Engineer: What is the target, and where does the binder sit?

Analyst: It is the small ribosomal subunit protein bS6 from Candidatus Karelsulcia muelleri. The site spans several strands, a neighboring helix and the surrounding loops. All structures and binding effects here are computed, not measured.

Engineer: The target sequence is: MDFKSACYETLIVISPTVSAEEKNKILYNVETFLKREGEILYIVNWGKKKLAYFINKKKYGLFYIFYCKILKTSVKKIAKQITQNENIIRFLIIKITKKSKYYLDERFNIILNKRNND

The starting 66-residue minibinder is: DDDELEFYDGAGDLTSPKDGTLYLPVPGSYEEDENARPRVEPFRFTPDTDPSEVRRAVLRAMIAEE

Modelled complex:
């Protein structure tokens, strides 16, 4: 019915206790179902970060951000798929709009850091 | 509208609320004990809330600084 796509920022936090192989499998699975519903534009590896509080008794998490263009009708399904991964301990999917200044051509907030060149 | 706030937060139910409240941990409130429950504070949002503000609020509450 509605075949329009939109741009989304998908942040996932992977359990720090998984092996590198398990982590890569998790990332591959996430990429696969994102690609099924649209396209991945850019992936950011934010690395291991200390959590402000324990999540699932974990003090750290492995942070990855996917910038995607996907069907609006598919986003809830993607959120459900992510929730089914026990080793993804947290996630946040946010629609990128003109107001957020997360345009694809700006490549998200990393490019925005240049505003301090004044 | 295409400019309306839309997000899915994996700490709660899987809906995209147009307005409401996120209850976010106060940074540093429970660093010492893996079993401690952090204090939370409300973050109000509406359909017009800038997505970057939601992102900043969630990340600030989630990631320890320094």
């Amino acid at each position: 019915m509605d075949f329009k796509s939109a741009c989304y920022e998908t942040l996932i936090v992977i359990s720090p206790t998984v092996s590198a192989e398990e982590k890569n499998k998790i990332l591959y699975n996430v990429e696969t179902f994102l690609k099924r519903e649209g396209e991945i534009l850019y992936i950011v590896n934010w690395g291991k970060k200390k959590l402000a509080y324990f999540i699932n008794k974990k003090k750290y998490g492995l942070f990855y951000i996917f910038y995607c263009k996907i069907l609006k009708t598919s986003v809830k399904k993607i959120a459900k798929q992510i929730t089914q991964n026990e080793n993804i301990i947290r996630f946040l999917i946010i629609k990128i709009t003109k107001k957020s200044k997360y345009y694809l051509d700006e490549r998200f907030n990393i490019i925005l850091n240049k505003r301090n060149n004044d | 509208d295409d400019d309306e706030l839309e997000f899915y937060d994996g700490a709660g139910d899987l809906t995209s609320p147009k307005d409401g409240t996120l209850y976010l941990p106060v940074p540093g409130s429970y660093e010492e004990d893996e079993n401690a429950r952090p204090r939370v504070e409300p973050f109000r949002f509406t359909p017009d809330t800038d997505p970057s503000e939601v992102r900043r609020a969630v990340l600030r509450a989630m990631i320890a600084e320094e």

How do they meet?

Analyst: The binder's first strand and following loop pair with the target backbone at Phe91, Ile93 and Lys95. Its helix lies across target Glu9, Trp46, Leu92 and Phe63.

Engineer: Round one changes binder phenylalanine 7 to tryptophan, aspartate 33 to valine and glutamate 34 to methionine. What happens?

Analyst: The predicted effect is strongly negative. Binder Phe7 rested on target Ile94, and binder Glu34 on target Phe54. The variant has no reliable placement, so contacts cannot identify the cause.

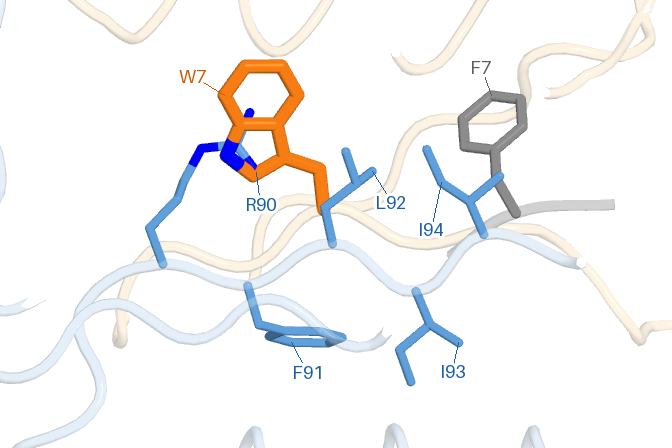
Phenylalanine 7 to tryptophan is overlaid on the earlier pose, with the old side chain gray, the new one orange and target Arg90 through Ile94 blue. These views use one predicted model apiece and draw its polar contacts as dashes; a bond that most other predictions lack is treated as absent in the text.

Engineer: What about glycine 10 to serine, glutamate 34 to proline and methionine 62 to leucine?

Analyst: The predicted effect is positive, and this becomes the current lead. Binder Ser10 keeps the backbone pairing with target Phe91, adds a hydrogen bond to that backbone and lies against target Arg90. Binder Pro34 still meets target Phe54. In the helix, Leu62 retains target Ala52 and Phe63 but leaves Arg90. Serine's small hydroxyl may help, though no substitution is isolated.

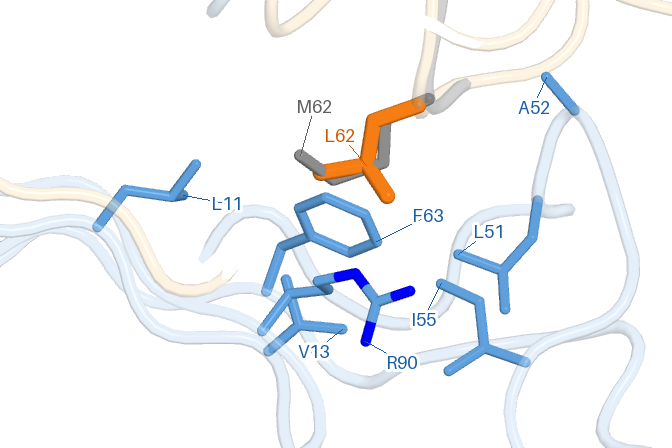
Methionine 62 to leucine is shown with target Leu51, Ala52, Phe63 and Arg90.

Engineer: On that lead, how do glutamate 6 to aspartate, phenylalanine 7 to valine and arginine 56 to lysine fare?

Analyst: They have a negative predicted effect. Binder Asp6 keeps its backbone pairing but loses glutamate's hydrogen bond to target Tyr8 and salt bridge to target Lys95, plausibly because it is shorter. Binder Val7 only grazes the target strand, and position 56 makes no lasting contact either way.

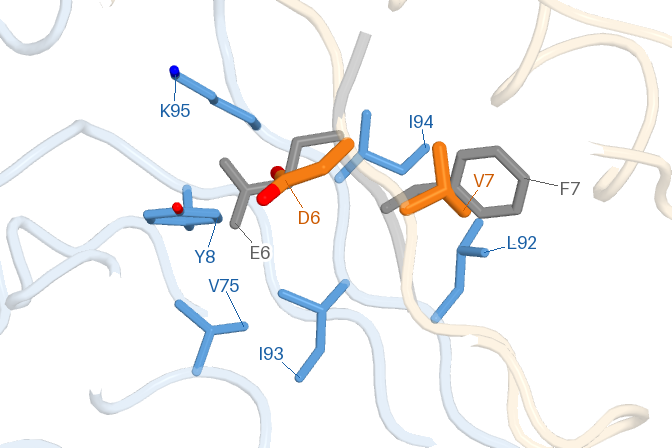
Glutamate 6 to aspartate and phenylalanine 7 to valine appear with target Tyr8, Ile94 and Lys95.

Engineer: And phenylalanine 7 to tyrosine, arginine 55 to phenylalanine and leucine 59 to glutamate?

Analyst: The prediction is strongly negative, with no dependable pose. In the binder helix, Arg55 formed a salt bridge with target Glu9, and Leu59 covered target Trp46. Removing that positive charge and putting an acid against an aromatic ring could both hurt.

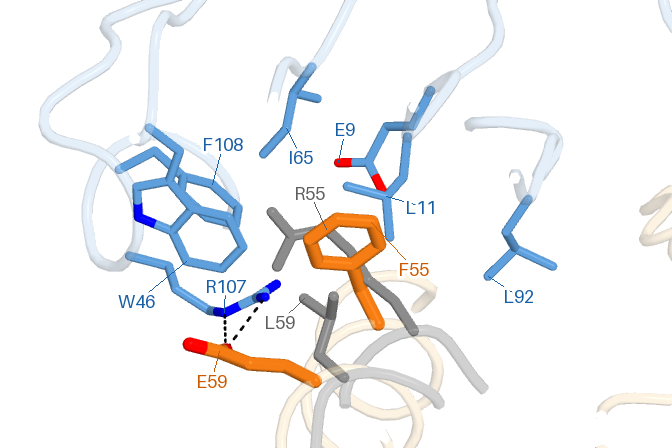
Arginine 55 to phenylalanine and leucine 59 to glutamate appear with target Glu9 and Trp46.

Engineer: Round five takes serine 10 to phenylalanine, proline 25 to isoleucine and arginine 55 to tyrosine.

Analyst: A large negative effect is predicted, and the binder's position becomes uncertain. Binder Pro25, in the second strand, lay against target Tyr53. Tyrosine cannot replace arginine's charge, and phenylalanine may crowd the backbone pairing at target Phe91.

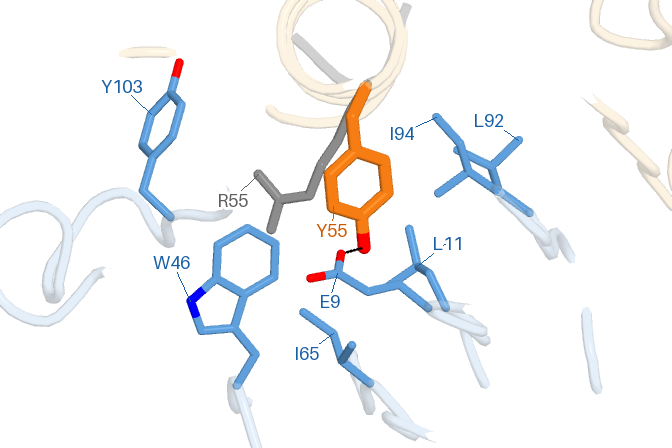
Arginine 55 to tyrosine is shown with target Glu9, Ile94 and Tyr103.

Engineer: What follows from serine 10 to proline, tyrosine 30 to arginine and leucine 62 to methionine?

Analyst: The predicted effect is sharply negative, leaving no trustworthy pose. Proline lacks an amide hydrogen, so it may break the pairing with target Phe91. Binder Tyr30 had touched the target loop from Ala52 to Phe54. Methionine was accommodated at the start, making it a weaker suspect.

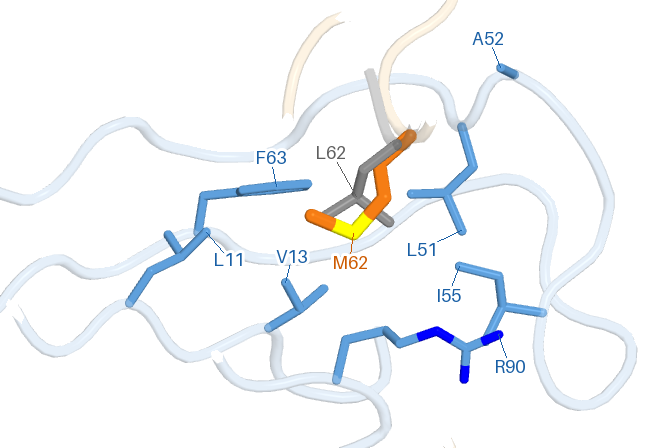
Leucine 62 to methionine appears with target Ala52, Phe63 and Arg90.

Engineer: How about leucine 14 to aspartate, tyrosine 30 to alanine and glutamate 31 to alanine?

Analyst: The predicted effect is about neutral, so the current lead stays. In the binder's loops, position 14 lets go of target Ala79, Lys80 and Thr83, position 30 leaves the target loop, and position 31 remains marginal. Those contacts may be dispensable, or offset by new polar links from binder Asp9 and Ser10 to target Arg90.

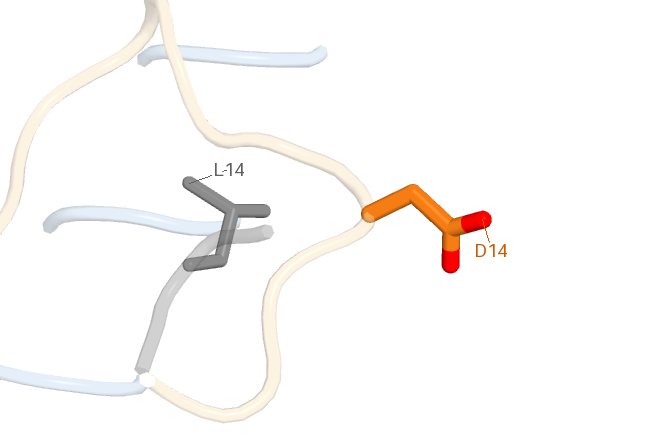
Leucine 14 to aspartate is shown with the old binder overlaid on the new pose.

Engineer: Round eight has serine 10 to phenylalanine, glycine 28 to phenylalanine and alanine 61 to isoleucine.

Analyst: It comes out strongly negative in the prediction. Binder Phe10 touches target Arg90 and Phe91 but loses serine's hydrogen bonds, suggesting that bulk cannot replace pairing. Binder position 28 stays off the target, and 61 only brushes it.

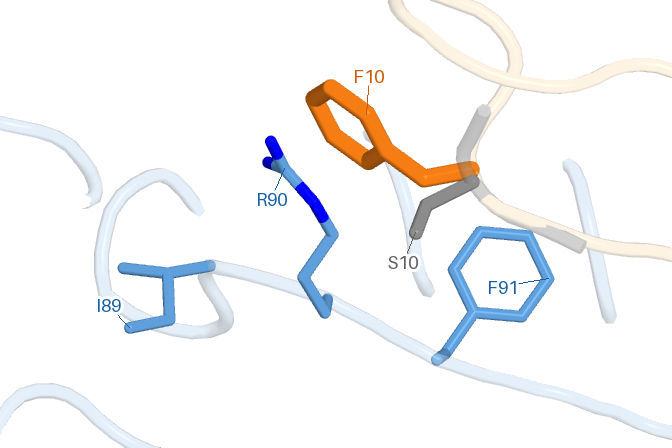
Serine 10 to phenylalanine appears with target Ile89, Arg90 and Phe91.

Engineer: What of leucine 14 to glycine, tyrosine 30 to alanine and serine 52 to alanine?

Analyst: Predicted binding is essentially unchanged, and none is kept. Binder Ala52 meets target Tyr103 as serine did. Trimming binder positions 14 and 30 again removes packing while polar links to target Arg90 appear.

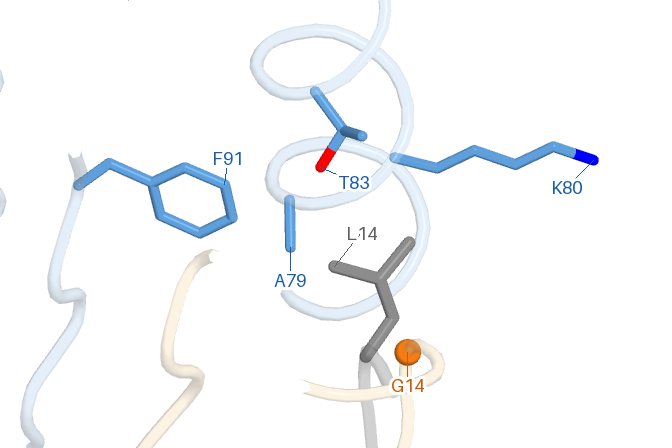
Leucine 14 to glycine is shown with target Ala79, Lys80 and Thr83.

Engineer: And tyrosine 8 to serine, proline 25 to lysine and leucine 59 to tyrosine?

Analyst: The predicted effect is heavily negative, with no reliable placement. Binder Tyr8 spanned the target's helix and strand, touching its Val75, Lys76, Ala79 and Ile93. Serine is probably too small to cover that patch, though the substitutions facing target Tyr53 and Trp46 may contribute.

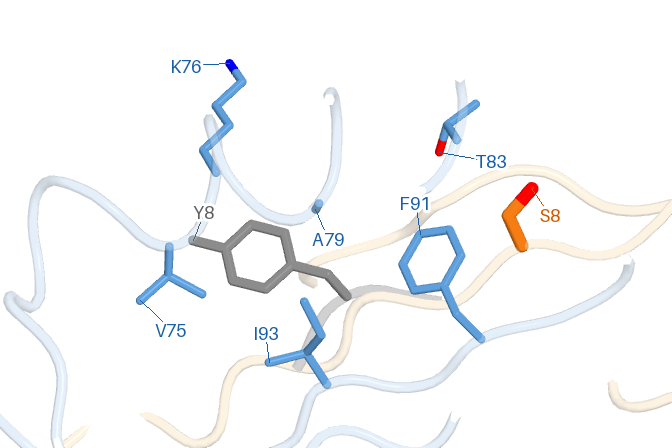
Tyrosine 8 to serine is overlaid on the earlier pose beside target Val75, Lys76, Ala79 and Ile93.

Engineer: Next come phenylalanine 7 to methionine, serine 10 to tryptophan and isoleucine 63 to phenylalanine.

Analyst: Together their predicted effect is strongly negative. Binder Phe63, just past the helix, adds contact with target Trp46. However, binder Trp10 loses the hydrogen bonds to target Phe91, while binder Met7 and Tyr8 lose packing against target Ile94 and Ile93, respectively. Disturbed strand pairing may outweigh the added surface.

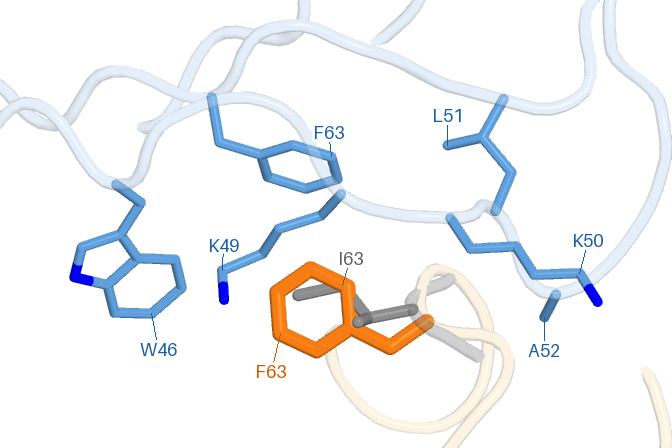
Isoleucine 63 to phenylalanine appears with target Trp46, Lys49 and Phe63.

Engineer: What do arginine 55 to histidine, valine 58 to tryptophan and isoleucine 63 to glutamate do?

Analyst: They have a large negative predicted effect, and no pose is convincing. Histidine is short and mostly neutral, probably a poor partner for target Glu9. Tryptophan may crowd target Leu92 where valine fitted, and glutamate puts charge where isoleucine met target Lys49 and Phe63.

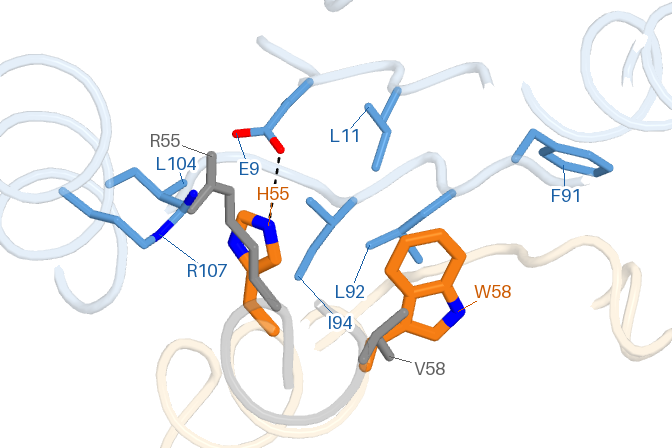
Arginine 55 to histidine and valine 58 to tryptophan appear with target Glu9 and Leu92.

Engineer: Round thirteen brings phenylalanine 7 to isoleucine, asparagine 35 to tyrosine and valine 58 to lysine.

Analyst: The predicted effect is negative. Binder Ile7 keeps target Ile94 but loses Leu92, and binder Tyr35 gains a hydrogen bond to target Lys57. Binder Lys58 still lies against target Leu92, where charge beside a hydrophobic side chain may be costly.

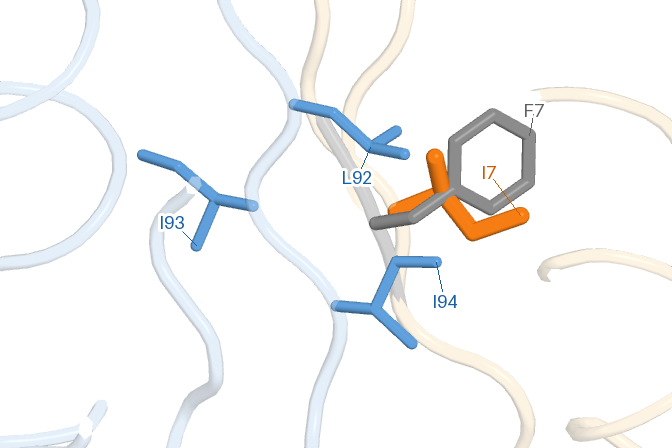
Phenylalanine 7 to isoleucine is shown with target Leu92, Ile93 and Ile94.

Engineer: How about phenylalanine 7 to valine, leucine 14 to aspartate and tyrosine 30 to alanine?

Analyst: The prediction is roughly neutral, and the current lead holds. Each position gives up packing, while binder Asp2 and Asp3 gain hydrogen bonds to target Lys72 and Lys98, respectively, perhaps compensating.

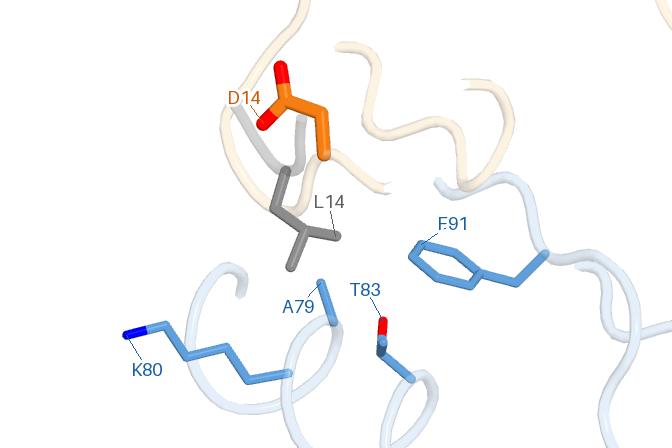
Leucine 14 to aspartate appears with target Ala79, Lys80 and Thr83.

Engineer: And aspartate 2 to asparagine, aspartate 50 to glutamate and arginine 55 to proline?

Analyst: Strongly negative is the prediction, with the placement unresolved. The two aspartates had formed a salt bridge with target Lys72 and touched target Lys99, respectively. Proline removes the charge facing target Glu9 and may also distort the binder helix.

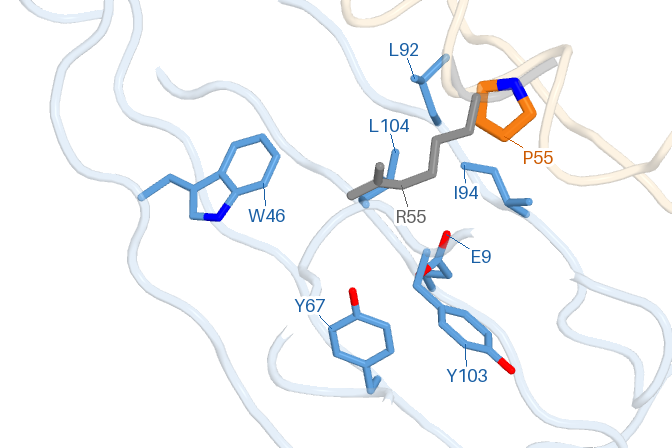
Arginine 55 to proline is shown with target Glu9, Ile94 and Tyr103.

Engineer: What about phenylalanine 7 to valine, valine 26 to alanine and glutamate 65 to proline?

Analyst: The predicted effect is positive, and all three enter the current lead. Binder Val7 only skims target Leu92 and Ile93, and binder loop positions 26 and 65 make no lasting contact before or after. Elsewhere, binder Asp3 gains a hydrogen bond to target Lys98's backbone and a salt bridge with target Lys99. The benefit may be indirect, since the substituted residues' contacts don't explain it.

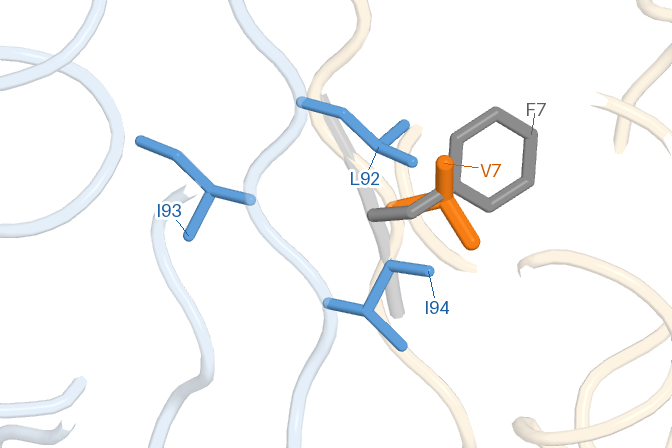
Phenylalanine 7 to valine appears with target Leu92, Ile93 and Ile94.

Engineer: From there, what do aspartate 2 to glycine, proline 38 to tyrosine and leucine 62 to phenylalanine give?

Analyst: A strongly negative predicted effect. Binder Gly2 loses the salt bridge to target Lys72, while binder Tyr38 still meets target Tyr53. Binder Phe62 keeps its backbone bond but trades target Leu51 and Phe63 for Arg90, suggesting that a rigid ring fits this hydrophobic patch poorly.

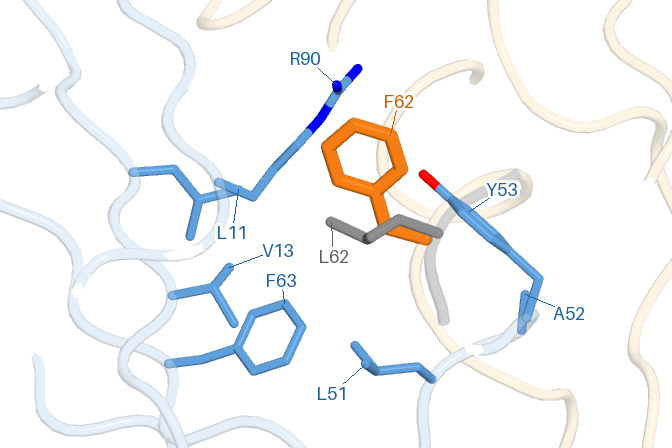
Leucine 62 to phenylalanine is shown with target Leu51, Phe63 and Arg90.

Engineer: And leucine 24 to arginine, proline 34 to isoleucine and alanine 61 to leucine?

Analyst: The predicted effect is negative. Binder Ile34 keeps target Phe54, binder Leu61 gains packing against target Tyr53, and binder Arg24 makes no stable contact. Target Arg90 loses its salt bridge with binder Asp9 and now has binder Arg37 nearby, so repulsion may contribute. Binder Asp3 also loses its polar links.

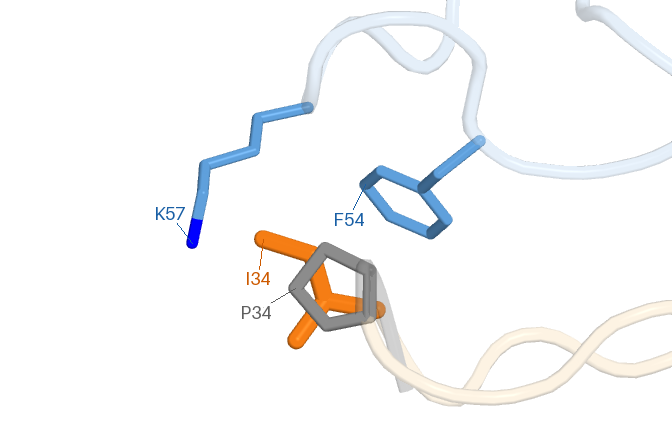
Proline 34 to isoleucine appears with target Phe54 and Lys57.

Engineer: Which design is best overall?

Analyst: The one from round sixteen, predicted to be far better than the start. It carries glycine 10 to serine, glutamate 34 to proline, methionine 62 to leucine, phenylalanine 7 to valine, valine 26 to alanine and glutamate 65 to proline.

Its sequence is: DDDELEVYDSAGDLTSPKDGTLYLPAPGSYEEDPNARPRVEPFRFTPDTDPSEVRRAVLRALIAPE

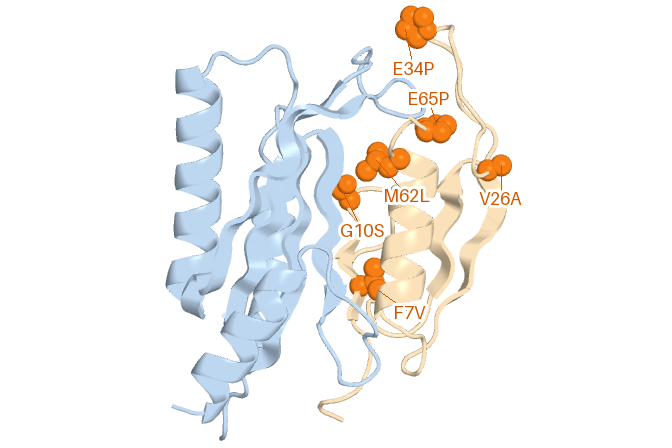
The final complex has the target pale blue, the binder pale orange and side chains that differ from the start as orange spheres.

Engineer: So what does this target want from a binder?

Analyst: Substitutions came in groups, so each preference is an inference. The predictions favor a strand paired with target Phe91 through Lys95, with binder Glu6 reaching target Tyr8 and Lys95, binder Tyr8 covering the target helix, and a small serine at binder position 10.

Along the binder helix and just beyond, they favor Arg55 opposite target Glu9, then aliphatic side chains: Val58 on target Leu92, Leu59 on target Trp46, and Leu62 and Ile63 on target Phe63. Aspartates at binder positions 2, 3 and 9 complement target Lys72, Lys99 and Arg90. Binder positions 7, 14 and 30 appear not to need bulk.

The predictions disfavor aromatics or proline at binder position 10, replacing Arg55, shortening positions 6 or 8, and putting charges or large rings into those aliphatic positions.